Designing a nanobody against a DUF6968 family protein

An arginine stands out from a helix of our target, a DUF6968 family protein from Massilia. Flanked by leucines, it offers a binder both a positive charge and a long side chain to lie against.

The target sequence is: MTKSPIDNPIAQQHYVLVRPDGSEVAVTAKVGKPYLEEATFWRCPAALDGIDGQYPDICGEGSMQPLGLALRLIRTRLLATIEDGGKLYYPEDRSMAVDAETINVVFAG

Our starting nanobody is: QVQLQESGGGLVQAGGSLRLSCAASGSSVSDYDTTWYRQAPGKQREWVATMFPDGNTIYASSVEGRFTLSRDNAKNTVYLQMNSLKPEDTAVYYCNLLDKRTSYWGQGTQVTVSS

This is the structural model for those sequences.
């Protein structure tokens, strides 16, 4: 129906990204509630604020598919960010970098 | 071990089209998330588009409506069709295949869009 911001996500995860140039960015991975657009397509809002911003709503068959694809996209983008030299941390613990294994566990990869 | 070869880059005038190819060997391309990235000189690598194993695709807002991913399993190749090209699309384009913990990269192919 409407492409509103993800102000009320059904799930989210916060990080701090330290880029190779030393800059820091607050990152929020968010997924919104899947919805049925005009009785034709299921869509799922998703965002990776701080890295990609809000994505176009992910389209799929039924409500489960676009939700799963949203999580998979966020996983792919976080893994690529780490591989490209970024360092991810939980905001509450800057001593322990988030690695690929942790991202795969969290996003069921 | 998976090996990737990108091709299809070149010089094109604004408004033109190019089709990039990412040919894989050593494993089926349909078993991976296939992602195109691009990197312009002096800029960070930018995500462009991803195709999932089931064939679903998603695009960065800057290219949605102009770029299209497709896959030919018989040739074990993923394509990025780029239409309505703009000078800001100028970059080296990289193909990436990712499973749960291993990623594979091609060498990149240069795309230059002149005004």
């Amino acid at each position: 129906m409407t492409k509103s911001p993800i102000d009320n996500p059904i799930a989210q995860q916060h990080y701090v990204l330290v880029r190779p140039d030393g800059s820091e960015v607050a990152v929020t991975a968010k997924v919104g509630k899947p919805y049925l657009e005009e009785a034709t397509f299921w869509r799922c809002p998703a965002a990776l604020d701080g890295i990609d911003g809000q994505y176009p709503d992910i389209c799929g068959e039924g409500s489960m598919q676009p939700l799963g694809l949203a999580l998979r996209l966020i996983r792919t983008r976080l893994l690529a960010t780490i591989e490209d030299g970024g360092k991810l941390y939980y905001p509450e613990d800057r001593s322990m970098a988030v690695d690929a294994e942790t991202i795969n566990v969290v996003f069921a990869g | 071990q998976v090996q990737l070869q990108e091709s299809g880059g070149g010089l094109v005038q604004a408004g033109g089209s190019l089709r990039l190819s990412c040919a894989a060997s050593g494993s089926s391309v349909s078993d991976y998330d296939t992602t195109w990235y691009r990197q312009a000189p002096g800029k960070q690598r930018e995500w462009v588009a991803t195709m999932f194993p089931d064939g679903n695709t998603i695009y960065a807002s800057s290219v949605e409506g102009r770029f299209t991913l497709s896959r030919d399993n018989a040739k074990n190749t993923v394509y990025l069709q780029m239409n309505s090209l703009k000078p800001e699309d100028t970059a080296v384009y990289y193909c990436n295949l990712l499973d749960k913990r291993t990623s594979y990269w091609g060498q990149g192919t240069q795309v230059t869009v002149s005004s």

Numbering runs sequentially along each chain, without an antibody scheme. Every structure and binding effect here is inferred by computation rather than observed.

That arginine is target R72, and at the start the binder's D33, F52 and P53 gather around it. Each step mutates the working design, our best so far.

Step 1. We begin with P53F in CDR2 and K100E in CDR3. The predicted consequence is greatly strengthened binding. F53 lies against target R72 as proline did, but offers a broader surface. Position 100 leaves target N104 and G109, and its backbone hydrogen-bonds to target R75, as does that of binder D99. Binder Y37 picks up target R77, while binder D33 lets go of target R75 and T76. We cannot divide the credit, and both mutations enter the working design.

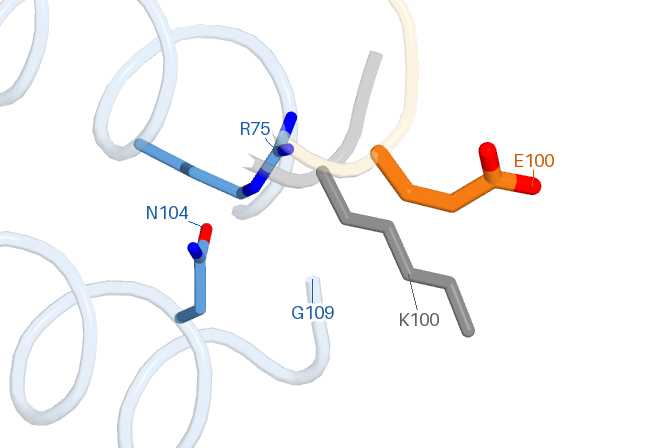
K100E, with the old side chain gray, the new one orange, and target R75, N104 and G109 blue. In every panel, a dashed line is a polar contact in that particular model; the text counts only contacts that most of the models share.

Step 2. Adding N96G, at the base of CDR3, should make binding much weaker. N96 has no stable contact with the target, yet the variant finds no reliable binding position. The contacts don't explain this; perhaps glycine loosens the loop. We keep N96.

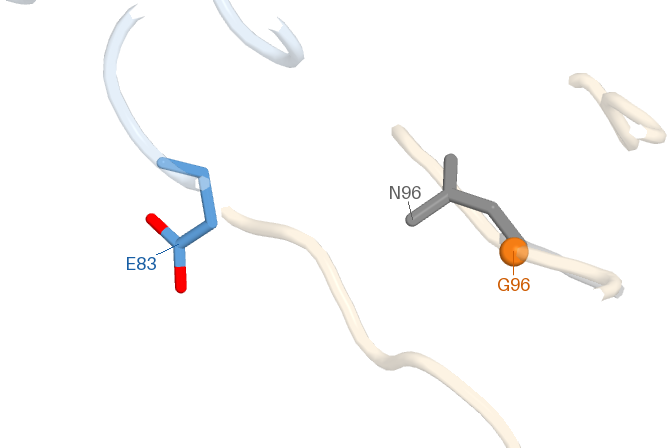
N96G, shown with target E83.

Step 3. The computed binding call for F52G with I58F, both in CDR2, is a large loss. Glycine gives up the ring that rests on target L69, R72 and L73. Binder F58 reaches target L69 but leaves target P56. A ring at 58 apparently cannot replace one at 52, though either mutation could be harmful. Neither stays.

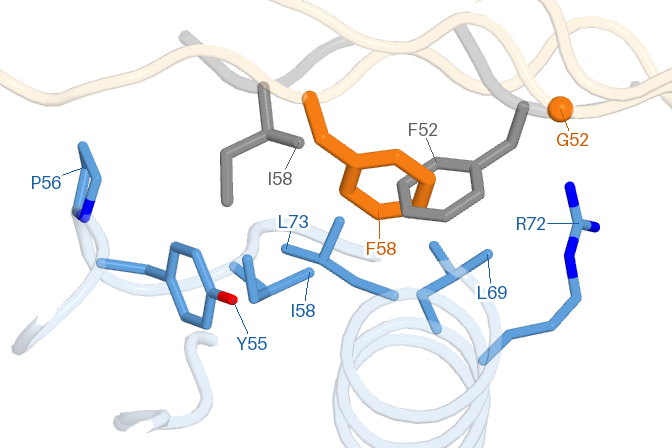
F52G and I58F, with target P56, I58, L69, R72 and L73.

Step 4. The expected consequence of F52A alone is severely weakened binding. No convincing complex forms. A methyl group is probably too small to cover target L69, R72 and L73 as the ring does, so F52 remains.

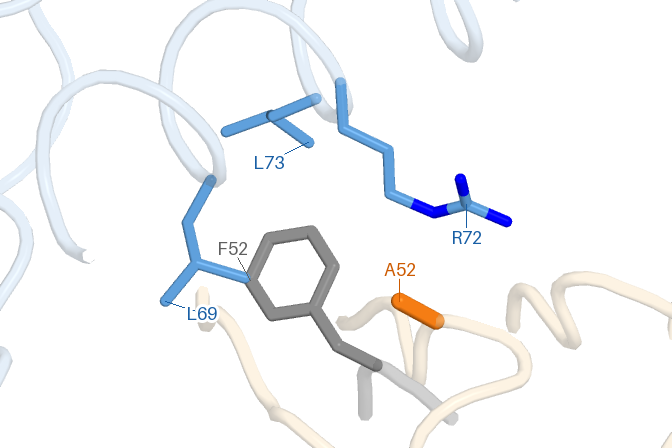
F52A beside target L69, R72 and L73.

Step 5. Adding T50W in CDR2 and E100Q in CDR3 should make binding far weaker. Beforehand, binder T50 grazes target L73 and binder E100 holds target R75 through its backbone; afterwards, the nanobody's placement is uncertain. Tryptophan may crowd the interface, but we cannot separate the mutations, and we drop both.

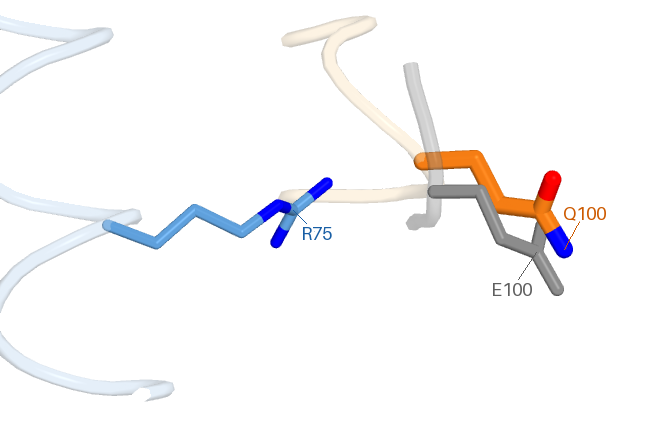
E100Q near target R75, with the variant laid onto the earlier design's pose.

Step 6. For D33S in CDR1, the modelled call is a large loss. D33 forms a salt bridge with target R72, and the serine variant has no dependable fit. Serine is shorter and uncharged, which suggests that the charge pair helps anchor the nanobody. D33 stays.

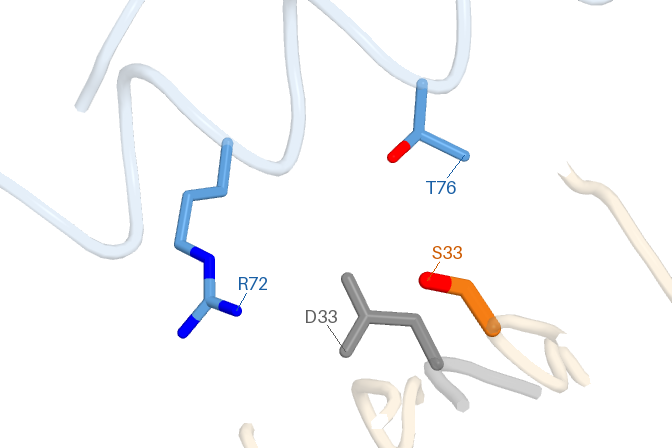
D33S, with target R72 and T76.

Step 7. Next come F52H and F53L in CDR2, and the predicted consequence is sharply weakened binding. Both phenylalanines touch target R72, and the variant cannot be placed with confidence. Histidine may be too polar for the target's leucines, and leucine offers the arginine no aromatic face. Either could matter, and both are discarded.

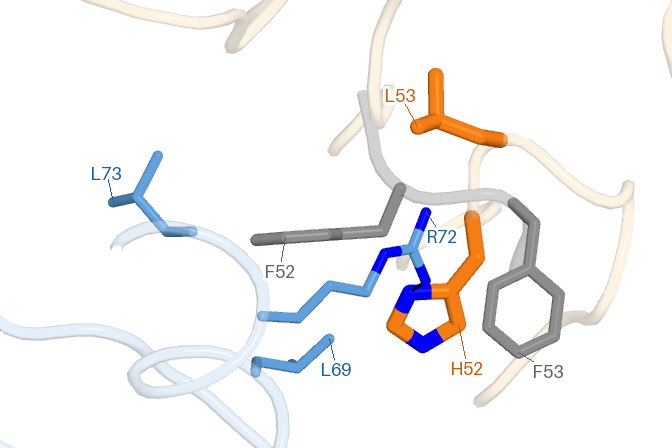
F52H and F53L, with target L69, R72 and L73.

Step 8. Adding D33E in CDR1 and R101T in CDR3 should make binding weaker. Glutamate keeps the salt bridge to target R72 and gains a hydrogen bond to target T76, and binder E100 also pairs with that arginine. However, binder positions 33 and 52 stop packing against it, and threonine forfeits binder R101's salt bridge to target E101. These losses may outweigh the gains. We keep neither mutation.

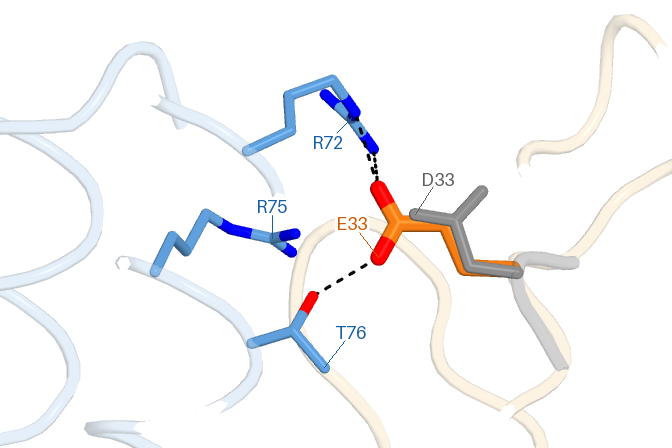
D33E among target R72, R75 and T76.

Step 9. The computed call for F52W in CDR2 with S103K in CDR3 is a large loss. In the working design, F52 covers the target's leucines and S103 hydrogen-bonds to target E83. Both replacements are bulkier, but without a trustworthy complex we cannot tell which is responsible. The pair is set aside.

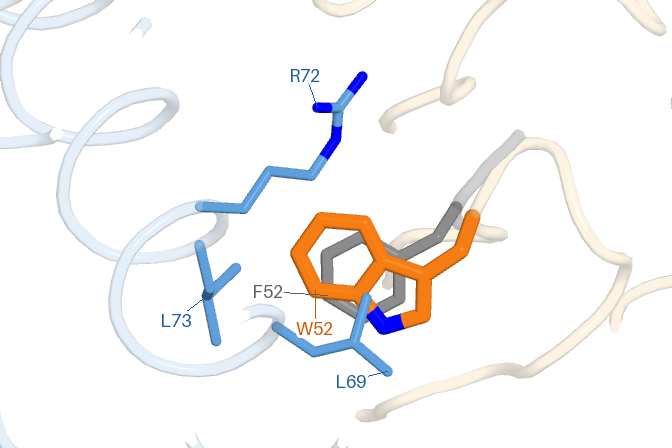
F52W superimposed on the earlier design's pose, with target L69, R72 and L73.

Step 10. The expected consequence of D33N with S103N is greatly weakened binding. No clear bound arrangement emerges. Asparagine has roughly aspartate's shape without its charge, so a lost salt bridge to target R72 is again plausible, although the change facing target E83 may contribute. Neither goes forward.

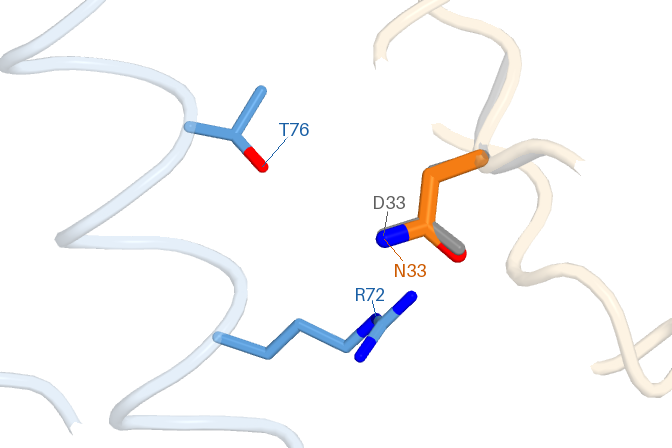
D33N overlaid on the earlier design's pose, with target R72 and T76.

Step 11. Adding N56S in CDR2 and D99N in CDR3 should weaken binding. N56 rests against target L69, whereas the shorter serine only brushes it and target Q65. Position 99 keeps its backbone bond to target R75 but loses a negative charge near that arginine. Either effect could account for the result, and we drop both mutations.

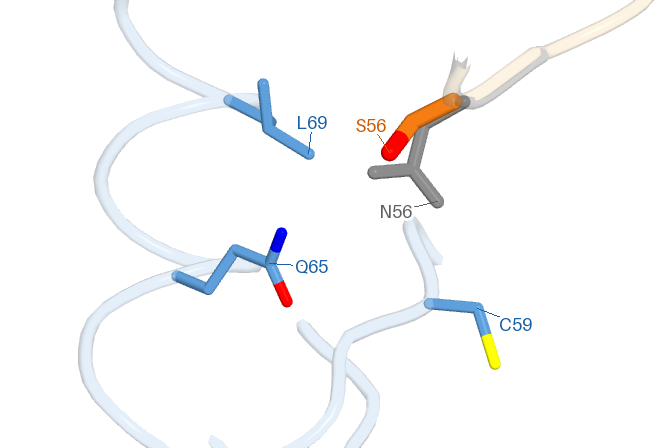
N56S, with target C59, Q65 and L69.

Step 12. The modelled call for F52W alone is a gain. Tryptophan retains the contacts with target L69, R72 and L73, extends to target I58, and hydrogen-bonds to the backbone of L69, which a phenylalanine ring cannot do. This seems to outweigh binder D33's lost packing against the arginine. W52 joins the working design, and we can infer that the trouble in step 9 involves S103K.

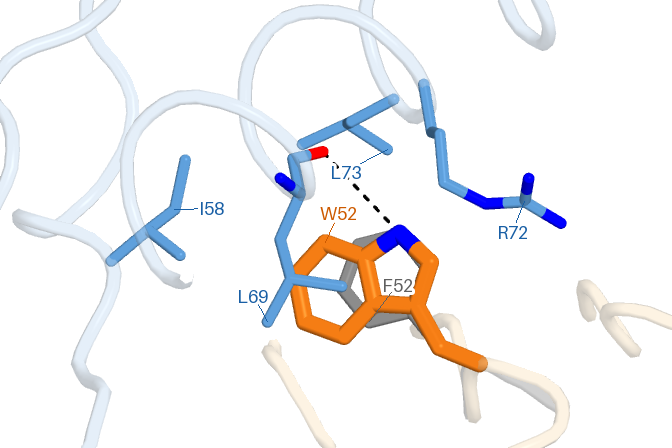
F52W amid target I58, L69, R72 and L73.

Step 13. For F53T with S103N, the predicted consequence is much weaker binding. Threonine scarcely reaches target R72, while binder N103 still hydrogen-bonds to target E83. That makes the missing ring the likelier cause, though S103N is not cleared. A new bond from binder N56 to the backbone of target C59 does not compensate, and the working design stands.

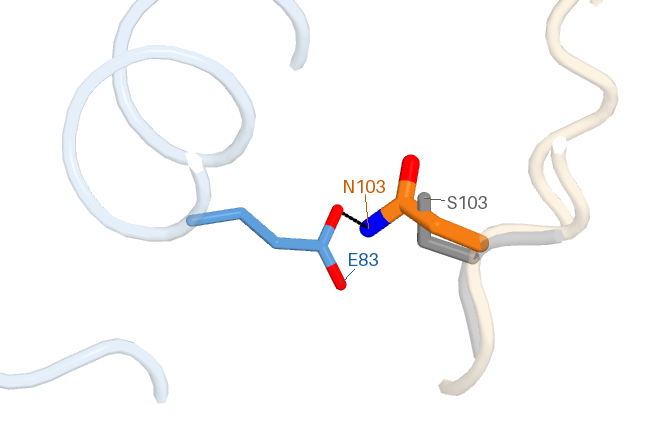
S103N facing target E83.

Step 14. Adding E100S to CDR3 should leave binding about the same. Serine makes the same backbone hydrogen bond to target R75, so the glutamate side chain seems dispensable. With no clear gain, we retain E100.

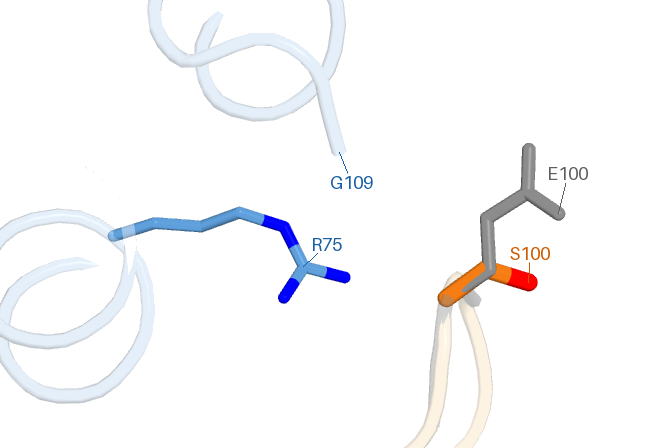
E100S, with target R75 and G109.

Step 15. The computed call for Y59L in CDR2 with L98S in CDR3 is a gain. Position 59 only skims target P56, before and after. Serine gives up leucine's packing against target T76 and L79. Meanwhile, binder D33 settles back against target R72, binder W105 against target E83, and binder E100 moves its backbone bond from target R75 to N104. Perhaps the smaller residue lets CDR3 reseat, but neither mutation is isolated. Both go forward.

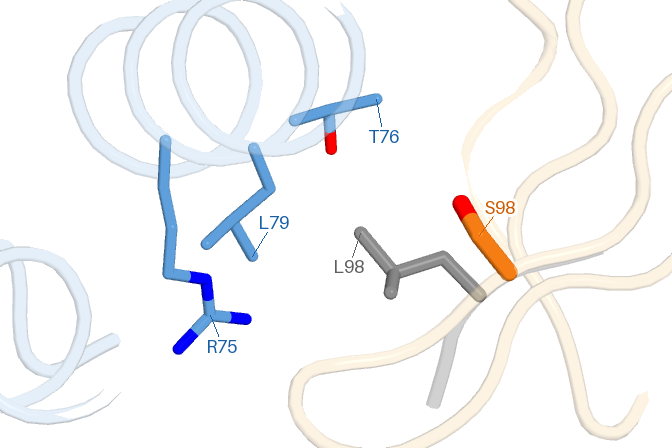
L98S near target R75, T76 and L79.

Step 16. The expected consequence of D33F in CDR1 with I58N in CDR2 is severely weakened binding. The variant has no credible docking position. Phenylalanine cannot form a salt bridge with target R72, and asparagine puts a polar group where isoleucine meets target P56, I58 and L73. Both may hurt, and neither stays.

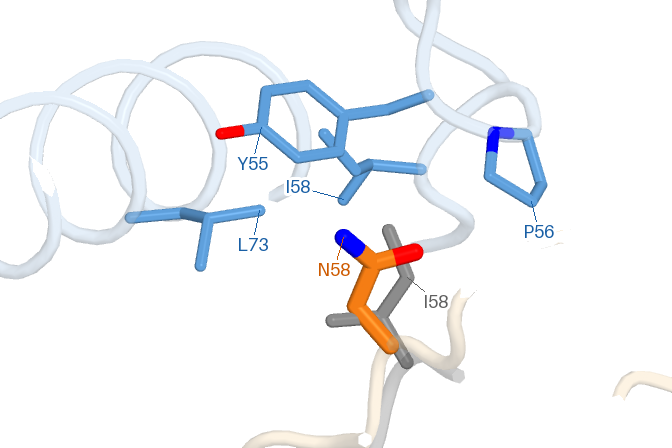
I58N placed on the earlier design's pose, with target Y55, P56, I58 and L73.

Step 17. Adding W52D and S103Y should make binding far weaker. The complex is too uncertain to read. Aspartate would bring a charge to the target leucines that tryptophan covers, and tyrosine may be too large beside target E83. We discard both.

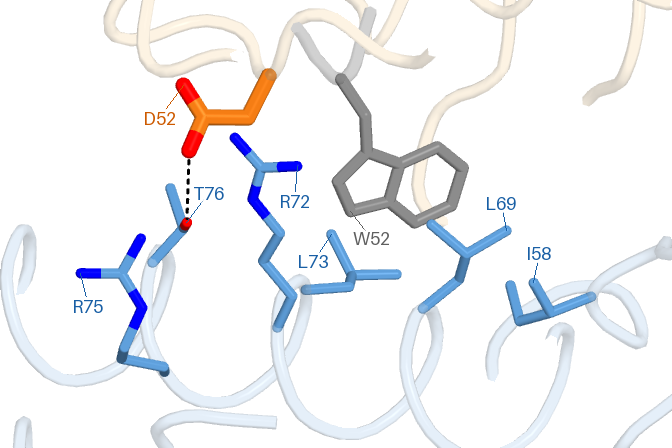
W52D, with target I58, L69, R72 and L73.

Our best design is therefore the one from step 15, carrying F52W, P53F, Y59L, L98S and K100E. It is predicted to bind far better than the start, with a confidently modelled interface.

Its sequence is: QVQLQESGGGLVQAGGSLRLSCAASGSSVSDYDTTWYRQAPGKQREWVATMWFDGNTILASSVEGRFTLSRDNAKNTVYLQMNSLKPEDTAVYYCNLSDERTSYWGQGTQVTVSS

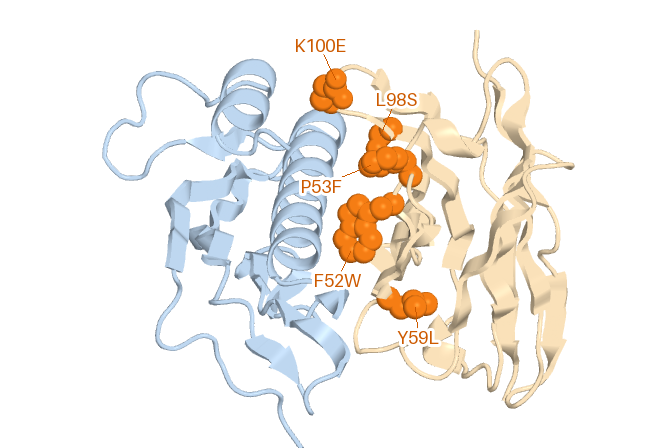
The whole final complex, with the target pale blue, the binder pale orange, and side chains that differ from the start as orange spheres.

So what does this target want? Around target R72 and its neighbouring leucines, the predictions favor aspartate at binder position 33 and a large aromatic at 52, preferably tryptophan. On the weaker evidence of paired mutations, they also favor phenylalanine at 53, isoleucine at 58, and serine at 98 and 103. Position 100 binds through its backbone and accepts glutamate or serine. The binder's framework residues Y37, Q44, W47, E64 and W105 extend the modelled interface, though none is tested here.

The predictions argue against shrinking position 52, removing the charge at 33, or placing glycine at 96. More tentatively, they also disfavor bulky side chains at 50 and 103.